# Reading a nanobody interface on a DUF559 protein

The surface this nanobody covers belongs to a DUF559 domain-containing protein from Alphaproteobacteria. It combines short stretches of helix and strand with loops, including the C-terminal tail, and mixes hydrophobic side chains with positively charged ones. Every structure and outcome here is predicted, and none comes from measurement.

Target sequence: MSLRDKLTDAERILWSRLKGRQLGGWQFRTQHPISPYIVDFAVVKLKLAIELDGATHSTAEERANDERRRTSLEGHGWSVLRFWNAEVYNNLEGVLASIEARLPPRA

Starting nanobody: EVQLVESGGGLVQAGGSLRLSCAASGSIPSLNIMGWYRQAPGKQRVVVASIDNDGDTDYSNSVKGRFTISRDNAKNTVYLQMNSLKPEDTAVYYCWLWLSPYNTYWGQGTQVTVSS

Predicted complex (target, then binder):
């Protein structure tokens, strides 16, 4: 209940399709800590993080911050999939297909 | 860089047993998931079973109670013990290894034929 109240609109939409093992039978978590960051969604057993981004990062500082975040997460053994919020709004099935393609086969 | 080698298939009478093996060669990270799928002629592939590096398993409903997946982490080898075999279990069985979202390997397959 209260965790849902902290999600953005794009995160709420995507979570509605990830929760309850709906995608490939895998358990997704929201707002998962991977110090010093908190990722939007995670499959902890697979070290897979999913991040939604609402803006194009065009300044050199913004791009450097994105690279530091990515490098840190990958340095802890995590794989990161990033999607724009607009993709969630306009092509949710494509986002889900991209995520599912990266999951192990499951019965 | 990683190679999967399956063995243990063959012809067996209904009610019999077979044990499949799949050995992974190369450098295998500690986080990995191994499993099996099968494909009968003219049919879609079906996931059979999987096991992660912690030993947690998953089975399709059609094989629960009859098949057991296990692994030997020291040998990077996964096993599928198939008991109470039925003609409908006839298929090519493929081993697979998932290392990361971008790194999955598939075996060449081993034939299992169950005669009635």
């Amino acid at each position: 209940m209260s965790l849902r109240d902290k999600l953005t609109d794009a995160e709420r939409i995507l979570w509605s399709r990830l929760k309850g093992r709906q995608l490939g039978g895998w358990q997704f978590r929201t707002q998962h800590p991977i110090s010093p960051y908190i990722v939007d969604f995670a499959v902890v057993k697979l070290k897979l993080a999913i991040e939604l981004d609402g803006a194009t990062h065009s300044t050199a500082e913004e791009r450097a911050n994105d690279e530091r975040r990515r490098t840190s997460l990958e340095g802890h053994g995590w794989s990161v999939l990033r999607f724009w919020n607009a993709e969630v709004y306009n092509n949710l099935e494509g986002v889900l297909a991209s995520i599912e393609a990266r999951l192990p086969p499951r019965a | 860089e990683v190679q999967l080698v399956e063995s243990g298939g063959g012809l067996v009478q209904a009610g019999g047993s077979l044990r499949l093996s799949c050995a992974a060669s190369g450098s295998i990270p500690s986080l990995n998931i191994m499993g099996w799928y099968r494909q009968a002629p003219g049919k879609q592939r079906v996931v059979v079973a999987s096991i992660d590096n912690d030993g947690d398993t998953d089975y399709s409903n059609s094989v629960k109670g009859r098949f057991t997946i296990s692994r030997d982490n020291a040998k990077n080898t996964v096993y599928l013990q198939m008991n109470s075999l039925k003609p409908e279990d006839t298929a090519v069985y493929y081993c697979w290894l998932w290392l990361s979202p971008y790194n999955t390997y598939w075996g060449q397959g081993t034939q299992v034929t169950v005669s009635s």

Numbering runs sequentially along each chain, with no antibody scheme. Each candidate is compared with the parent sequence, the best design so far, and mutations always refer to the binder.

At the start, the binder's CDR1 meets target W26, L46, K47 and P104. Aspartates in CDR2 pair with target K45 and R106, while CDR3 spans the target from L48, S79 and L81 to R102, P104 and P105.

## L31Q and D58G

True or false: L31Q with D58G would boost affinity? False; predicted affinity goes down.

In CDR1, L31 rests against target L46 and K47, but polar glutamine finds no lasting partner. In CDR2, glycine gives up D58's salt bridge to target R106 and hydrogen bond to the A107 backbone. Either loss could be responsible.

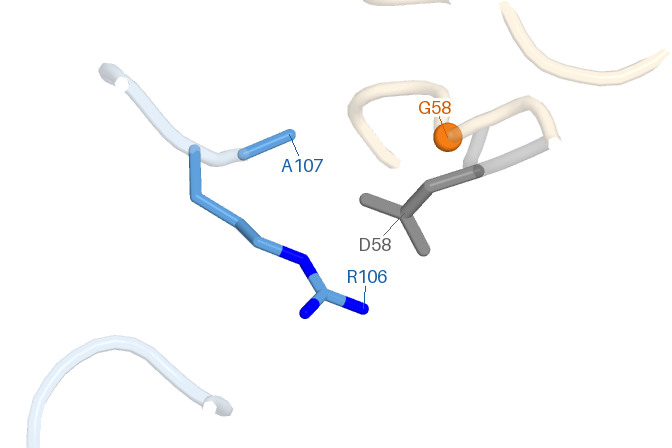
D58G beside target R106 and A107, with the old side chain gray, the new one orange and target residues blue. Only one of the repeated predictions is pictured each time, with dashes for its possible hydrogen bonds; only those that persist from model to model count as bonds in the text.

## W98V and Y102W

What binding outcome should we expect from W98V with Y102W? It is likely to be severely impaired.

Both positions lie in CDR3. W98 covers target L46 and P104 and hydrogen-bonds to the R102 backbone, while Y102 leans on target L81 and R102. Valine is much smaller than tryptophan and has no side-chain donor. The candidate cannot be placed reliably, so its contacts are unknown.

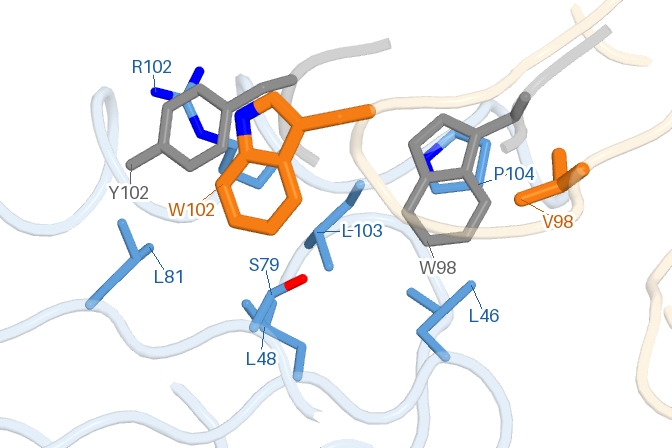
W98V and Y102W among target L46, L48, S79, L81, R102, L103 and P104.

## L31I and D52S

Do L31I and D52S make the binder stickier? No, it is predicted to be less sticky.

Isoleucine keeps target L46 but loses K47. Neutral serine only grazes target K45, where D52 in CDR2 forms a salt bridge. The binder's D54 picks up a bridge to that lysine and D56 moves against it, apparently without making up the difference.

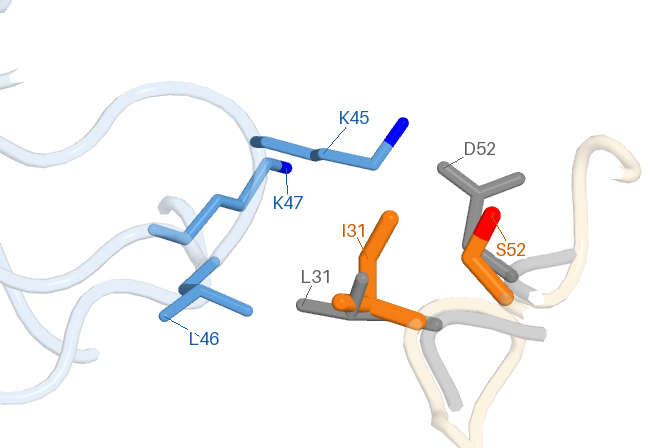
L31I and D52S near target K45, L46 and K47.

## S30P and S100N

How do S30P and S100N look for binding? Unremarkable, with predicted binding about unchanged.

Position 30 in CDR1 stays clear of the target, and position 100 in CDR3 merely brushes target S79 with either residue. These peripheral sites seem to have little to lose, although the binder's W96 does slip off target P104.

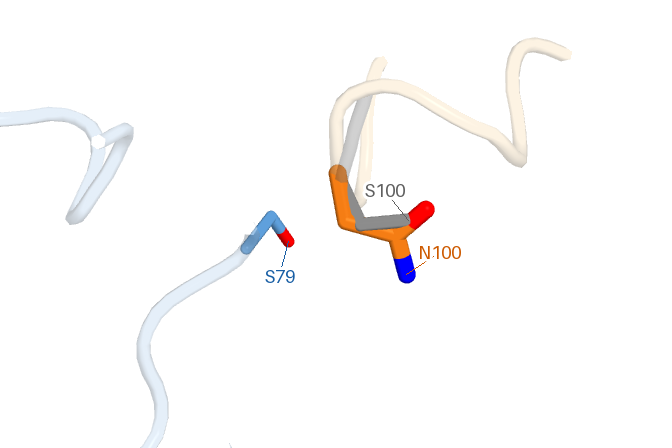
S100N next to target S79.

## D52Q and W98E

Is the candidate with D52Q and W98E a tighter or a looser binder? Much looser, by prediction.

Glutamine removes a charge that pairs with target K45, and glutamate puts a charge where W98 covers the hydrophobic target residues L46 and P104. No dependable binding arrangement emerges. Both candidates lacking W98 fare this way, which suggests the ring matters, though each has a second mutation.

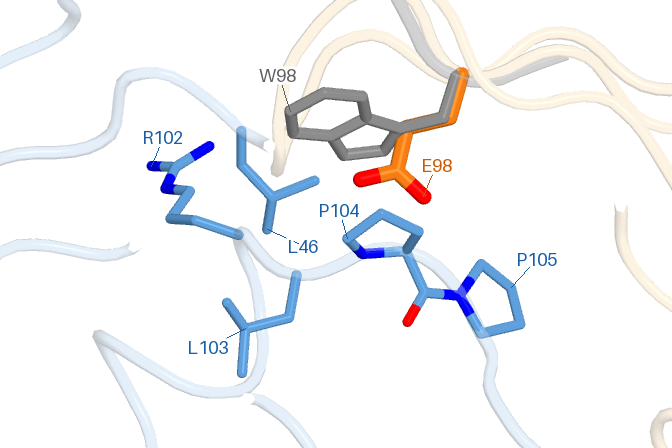
W98E, laid onto the earlier design's pose, with target L46, R102, L103, P104 and P105.

## S100G and Y102K

Might S100G with Y102K be expected to bind more poorly? Yes, poorer binding is expected.

Lysine still lies along target R102, but it loses L81 and brings two positive charges together, a plausible penalty. Glycine gives up the faint touch on target S79, and the neighboring binder residue P101 loses its backbone hydrogen bond to target R102.

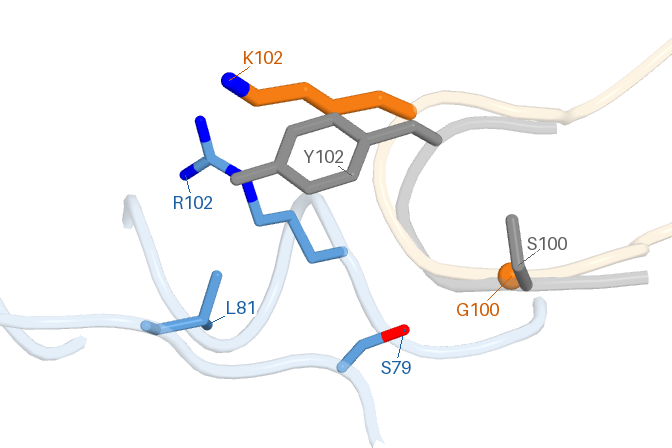
Y102K and S100G near target S79, L81 and R102.

## I33L and D52P

True or false: I33L with D52P would raise affinity? False; computed affinity falls.

Leucine in CDR1 keeps I33's contacts with target W26 and P104 and adds L46. Proline, however, loses target K45, as does the binder's D56, and D58 no longer lies against target R106. The disruption in CDR2 probably outweighs any added hydrophobic contact.

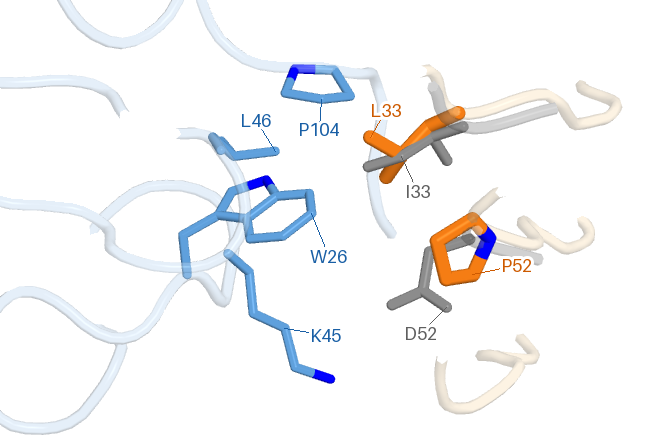
I33L and D52P with target W26, K45, L46 and P104.

## L31V and D52R

Where should L31V with D52R leave binding? Probably far weaker than in the parent sequence.

The shorter valine leaves target L46 and K47 and only skims K45. Arginine lies against target K45 and hydrogen-bonds to its backbone, yet it replaces an attractive charge pair with like charges. A new hydrogen bond need not repay such losses.

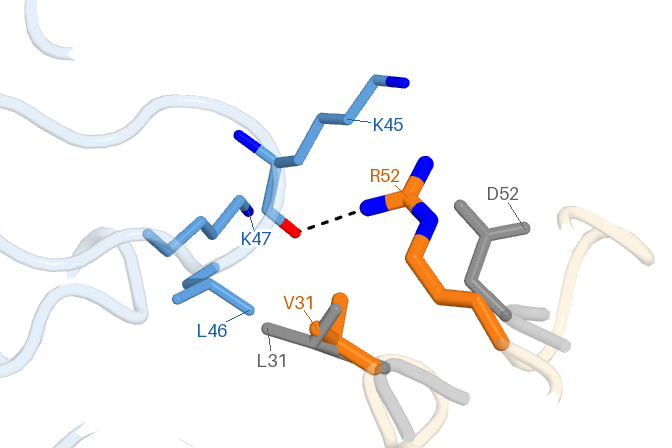
L31V and D52R beside target K45, L46 and K47.

## D52W and D54Q

Would D52W with D54Q make a stickier binder? No, the prediction is less sticky.

Tryptophan spreads over target W26, K45 and L46, while glutamine loses D54's slight touch on K45. Both mutations remove negative charge from CDR2. The binder's D56 also loses its salt bridge, I33 leaves target W26, and D58 no longer lies against R106. The large ring seems to gain contact at its neighbors' expense.

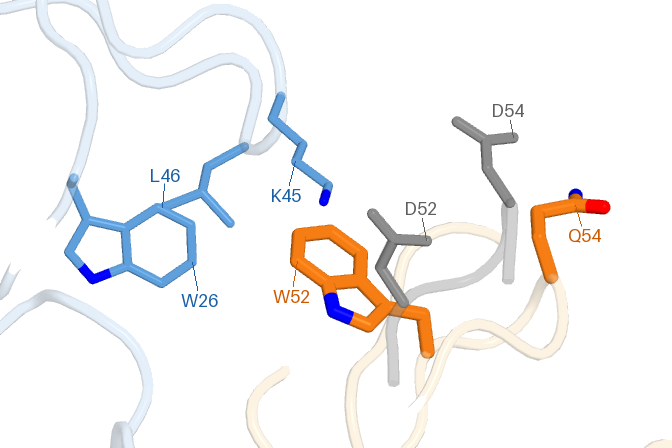
D52W and D54Q near target W26, K45 and L46.

## I33Y and Y102F

What is the outlook for I33Y with Y102F? Promising: predicted binding improves.

Tyrosine at 33 keeps target W26 and P104 and reaches L46. Phenylalanine at 102, lacking the hydroxyl, keeps target L81 and R102 and adds S79 and V80 on the strand. Better-fitting rings may outweigh the contacts lost between binder L31 and target K47, D56 and K45, and D58 and R106. Neither mutation can take the credit alone, and both are carried into the new parent sequence.

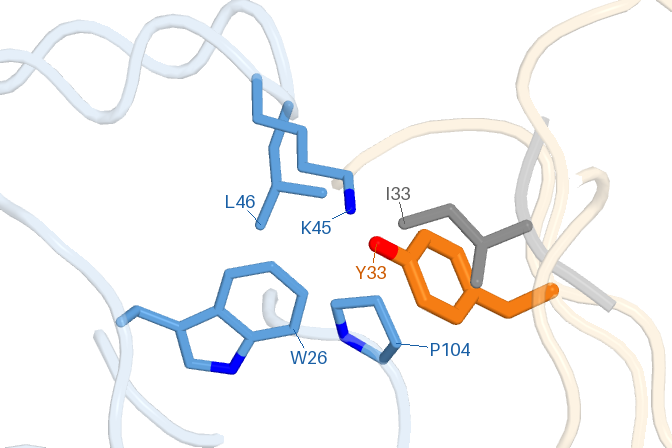
I33Y with target W26, K45, L46 and P104.

## Y33W and P101I

Do Y33W and P101I give a tighter or a looser binder? A far looser one is predicted.

Tryptophan keeps the tyrosine's partners and adds target K45, and binder D56 regains its salt bridge. Isoleucine touches target L48, S79 and R102, just as proline does. Next door, though, binder F102 loses target S79, V80 and L81. Proline's constrained backbone may be what holds that ring against the strand.

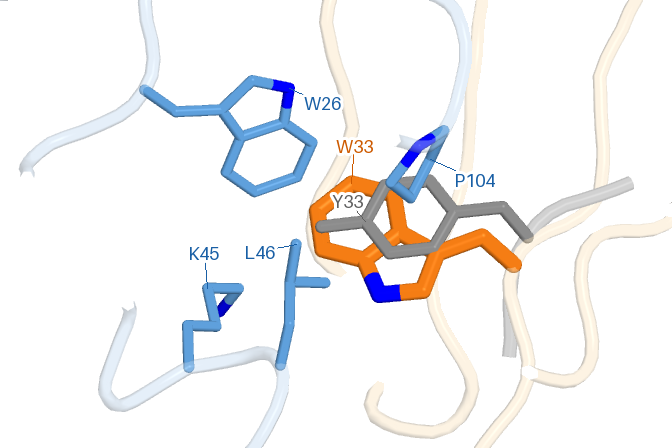
Y33W among target W26, K45, L46 and P104.

## Y33F and P101Q

Should we expect poorer binding from Y33F with P101Q? Yes, it is predicted to weaken.

Phenylalanine keeps the contacts at 33 and adds target K45, with nearby gains for binder L31 and D56. Glutamine trades proline's snug fit for a hydrogen bond to target S79. Again binder F102 leaves the strand, supporting the idea that P101 positions its neighbor.

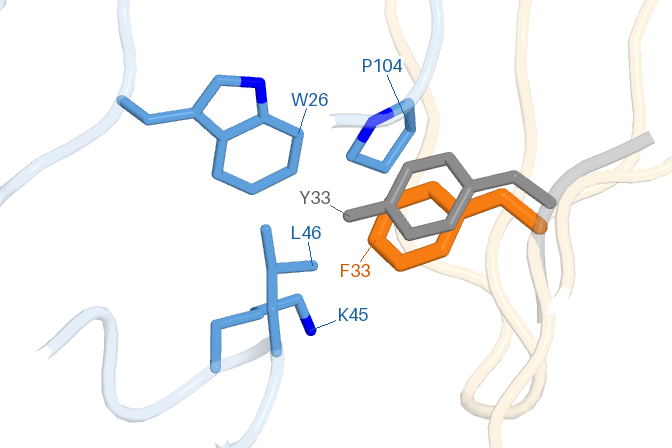
Y33F beside target W26, K45, L46 and P104.

## Y33I and F102V

True or false: Y33I with F102V would strengthen binding? False; predicted affinity drops steeply.

Restoring isoleucine forfeits target L46, and valine at 102 has no lasting contact at all, presumably being too short. Binder V47, W98 and P101 also lose contacts. Salt bridges return from binder D56 to target K45 and from D58 to R106, but they do not appear to replace the rings.

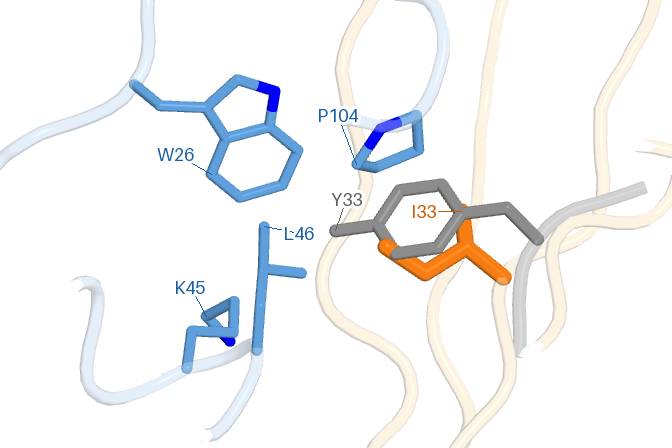
Y33I with target W26, K45, L46 and P104.

## S50I and Y59H

What outcome is expected for S50I with Y59H? Binding is likely improved over the parent sequence.

Both sit in CDR2, facing the target's tail. Serine hardly reaches target P105, whereas isoleucine settles against its nonpolar ring. Histidine, like tyrosine, only grazes target A107. Binder D58 gains contact with A107 and W96 with P104, while V47 loses target R106 and W98 loses L103. The contacts point toward I50, though it is not tested alone. Both mutations join the parent sequence.

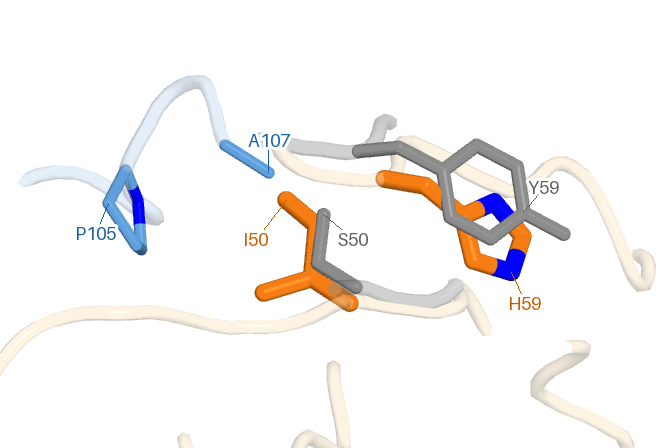
S50I and Y59H near target P105 and A107.

## Y33T and F102H

Is the binder stickier with Y33T and F102H? No, it is modelled as far less sticky.

Threonine exchanges the ring's hydrophobic contacts for a hydrogen bond to the target K45 backbone, and the more polar histidine only skims target R102. The whole binder shifts. Its framework residues Y37 and V46 meet the target's tail, but V47 and I50 leave target P105 and D52 loses its salt bridge.

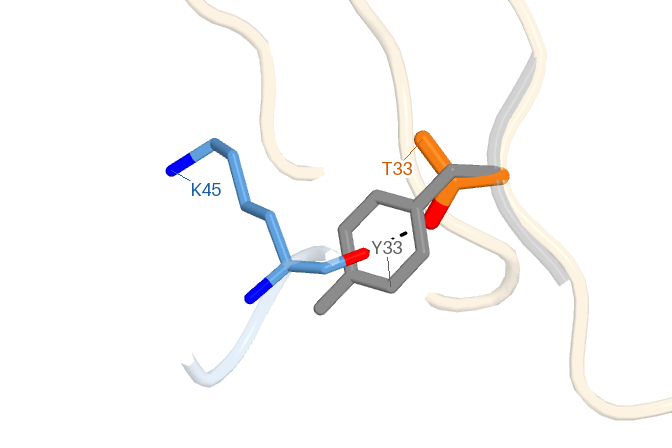
Y33T and target K45, with the old binder laid onto the new pose.

## Y33L and F102S

How does binding look with Y33L and F102S? Very poor; it is predicted to deteriorate sharply.

Both rings are gone, and the candidate has no trustworthy placement. Leucine at 33 reaches target W26, L46 and P104 in an earlier candidate, so suspicion falls more on serine, which is small and polar where F102 covers the strand.

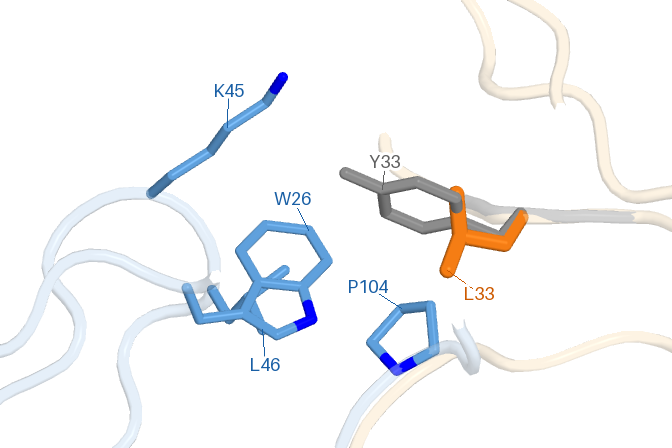
Y33L, laid onto the earlier design's pose, with target W26, K45, L46 and P104.

## Y33W and P101E

Tighter or looser: which way do Y33W and P101E go? Much looser, according to the prediction.

Tryptophan enlarges the ring beside target W26, and glutamate puts a flexible, charged residue where proline meets target L48 and S79. The placement is too uncertain for contacts to explain the result. Both Y33W candidates fare badly, but both also lack P101.

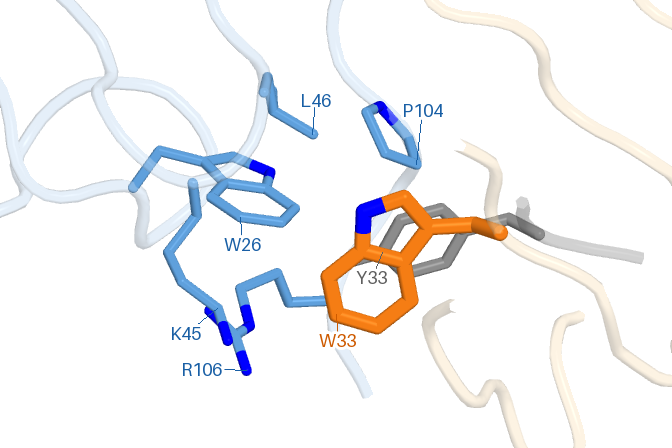
Y33W with target W26, K45, L46, P104 and R106.

## L31Y and F102L

Might L31Y with F102L bind more poorly? Yes, far poorer binding is expected.

Tyrosine only brushes target K45 and L46, losing leucine's firm contact with L46. Leucine at 102 keeps target S79 and R102 but misses V80 and L81, suggesting that hydrophobicity needs the ring's shape too. Binder Y37 gains target P105, while D52 loses its salt bridge.

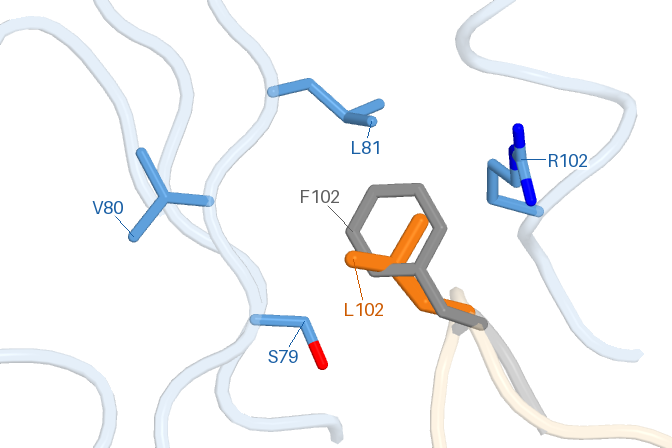
F102L against target S79, V80, L81 and R102.

## The resulting design

The best design carries I33Y, S50I, Y59H and Y102F. It is predicted to bind far better than the starting nanobody, with a confidently modelled interface.

Final sequence: EVQLVESGGGLVQAGGSLRLSCAASGSIPSLNYMGWYRQAPGKQRVVVAIIDNDGDTDHSNSVKGRFTISRDNAKNTVYLQMNSLKPEDTAVYYCWLWLSPFNTYWGQGTQVTVSS

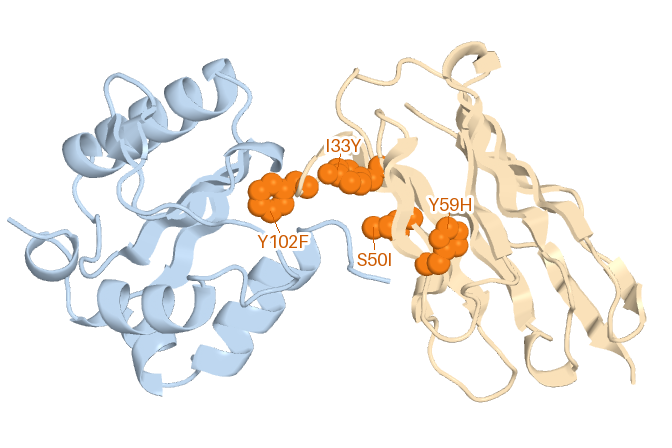
The final complex, with the target pale blue, the binder pale orange and side chains that differ from the start as orange spheres.

## What this target wants

The predictions favor well-fitted hydrophobic contact, although paired mutations make each single-position preference an inference. The binder's Y33 and W98 cover target L46 and P104, with Y33 also reaching W26 and W98 hydrogen-bonding to the R102 backbone. Binder L31 adds to the cover on L46. At 102, phenylalanine is favored for spanning target S79 to L81 and R102, with P101 beside it against target L48 and S79.

Along the target's tail, the predictions favor the binder's nonpolar V47, I50 and W96 around P105, while D58 hydrogen-bonds to the A107 backbone. The salt bridge to keep joins binder D52 to target K45, since every candidate replacing that aspartate is predicted to bind worse. The bridges from binder D56 and D58 appear dispensable, and positions 30 and 100 seem to contribute little.

The predictions argue against positive charge at binder positions 52 and 102, against small or polar replacements for the rings at 33, 98 and 102, and against giving up L31 or P101. An added contact seems worth little if it dislodges a neighbor.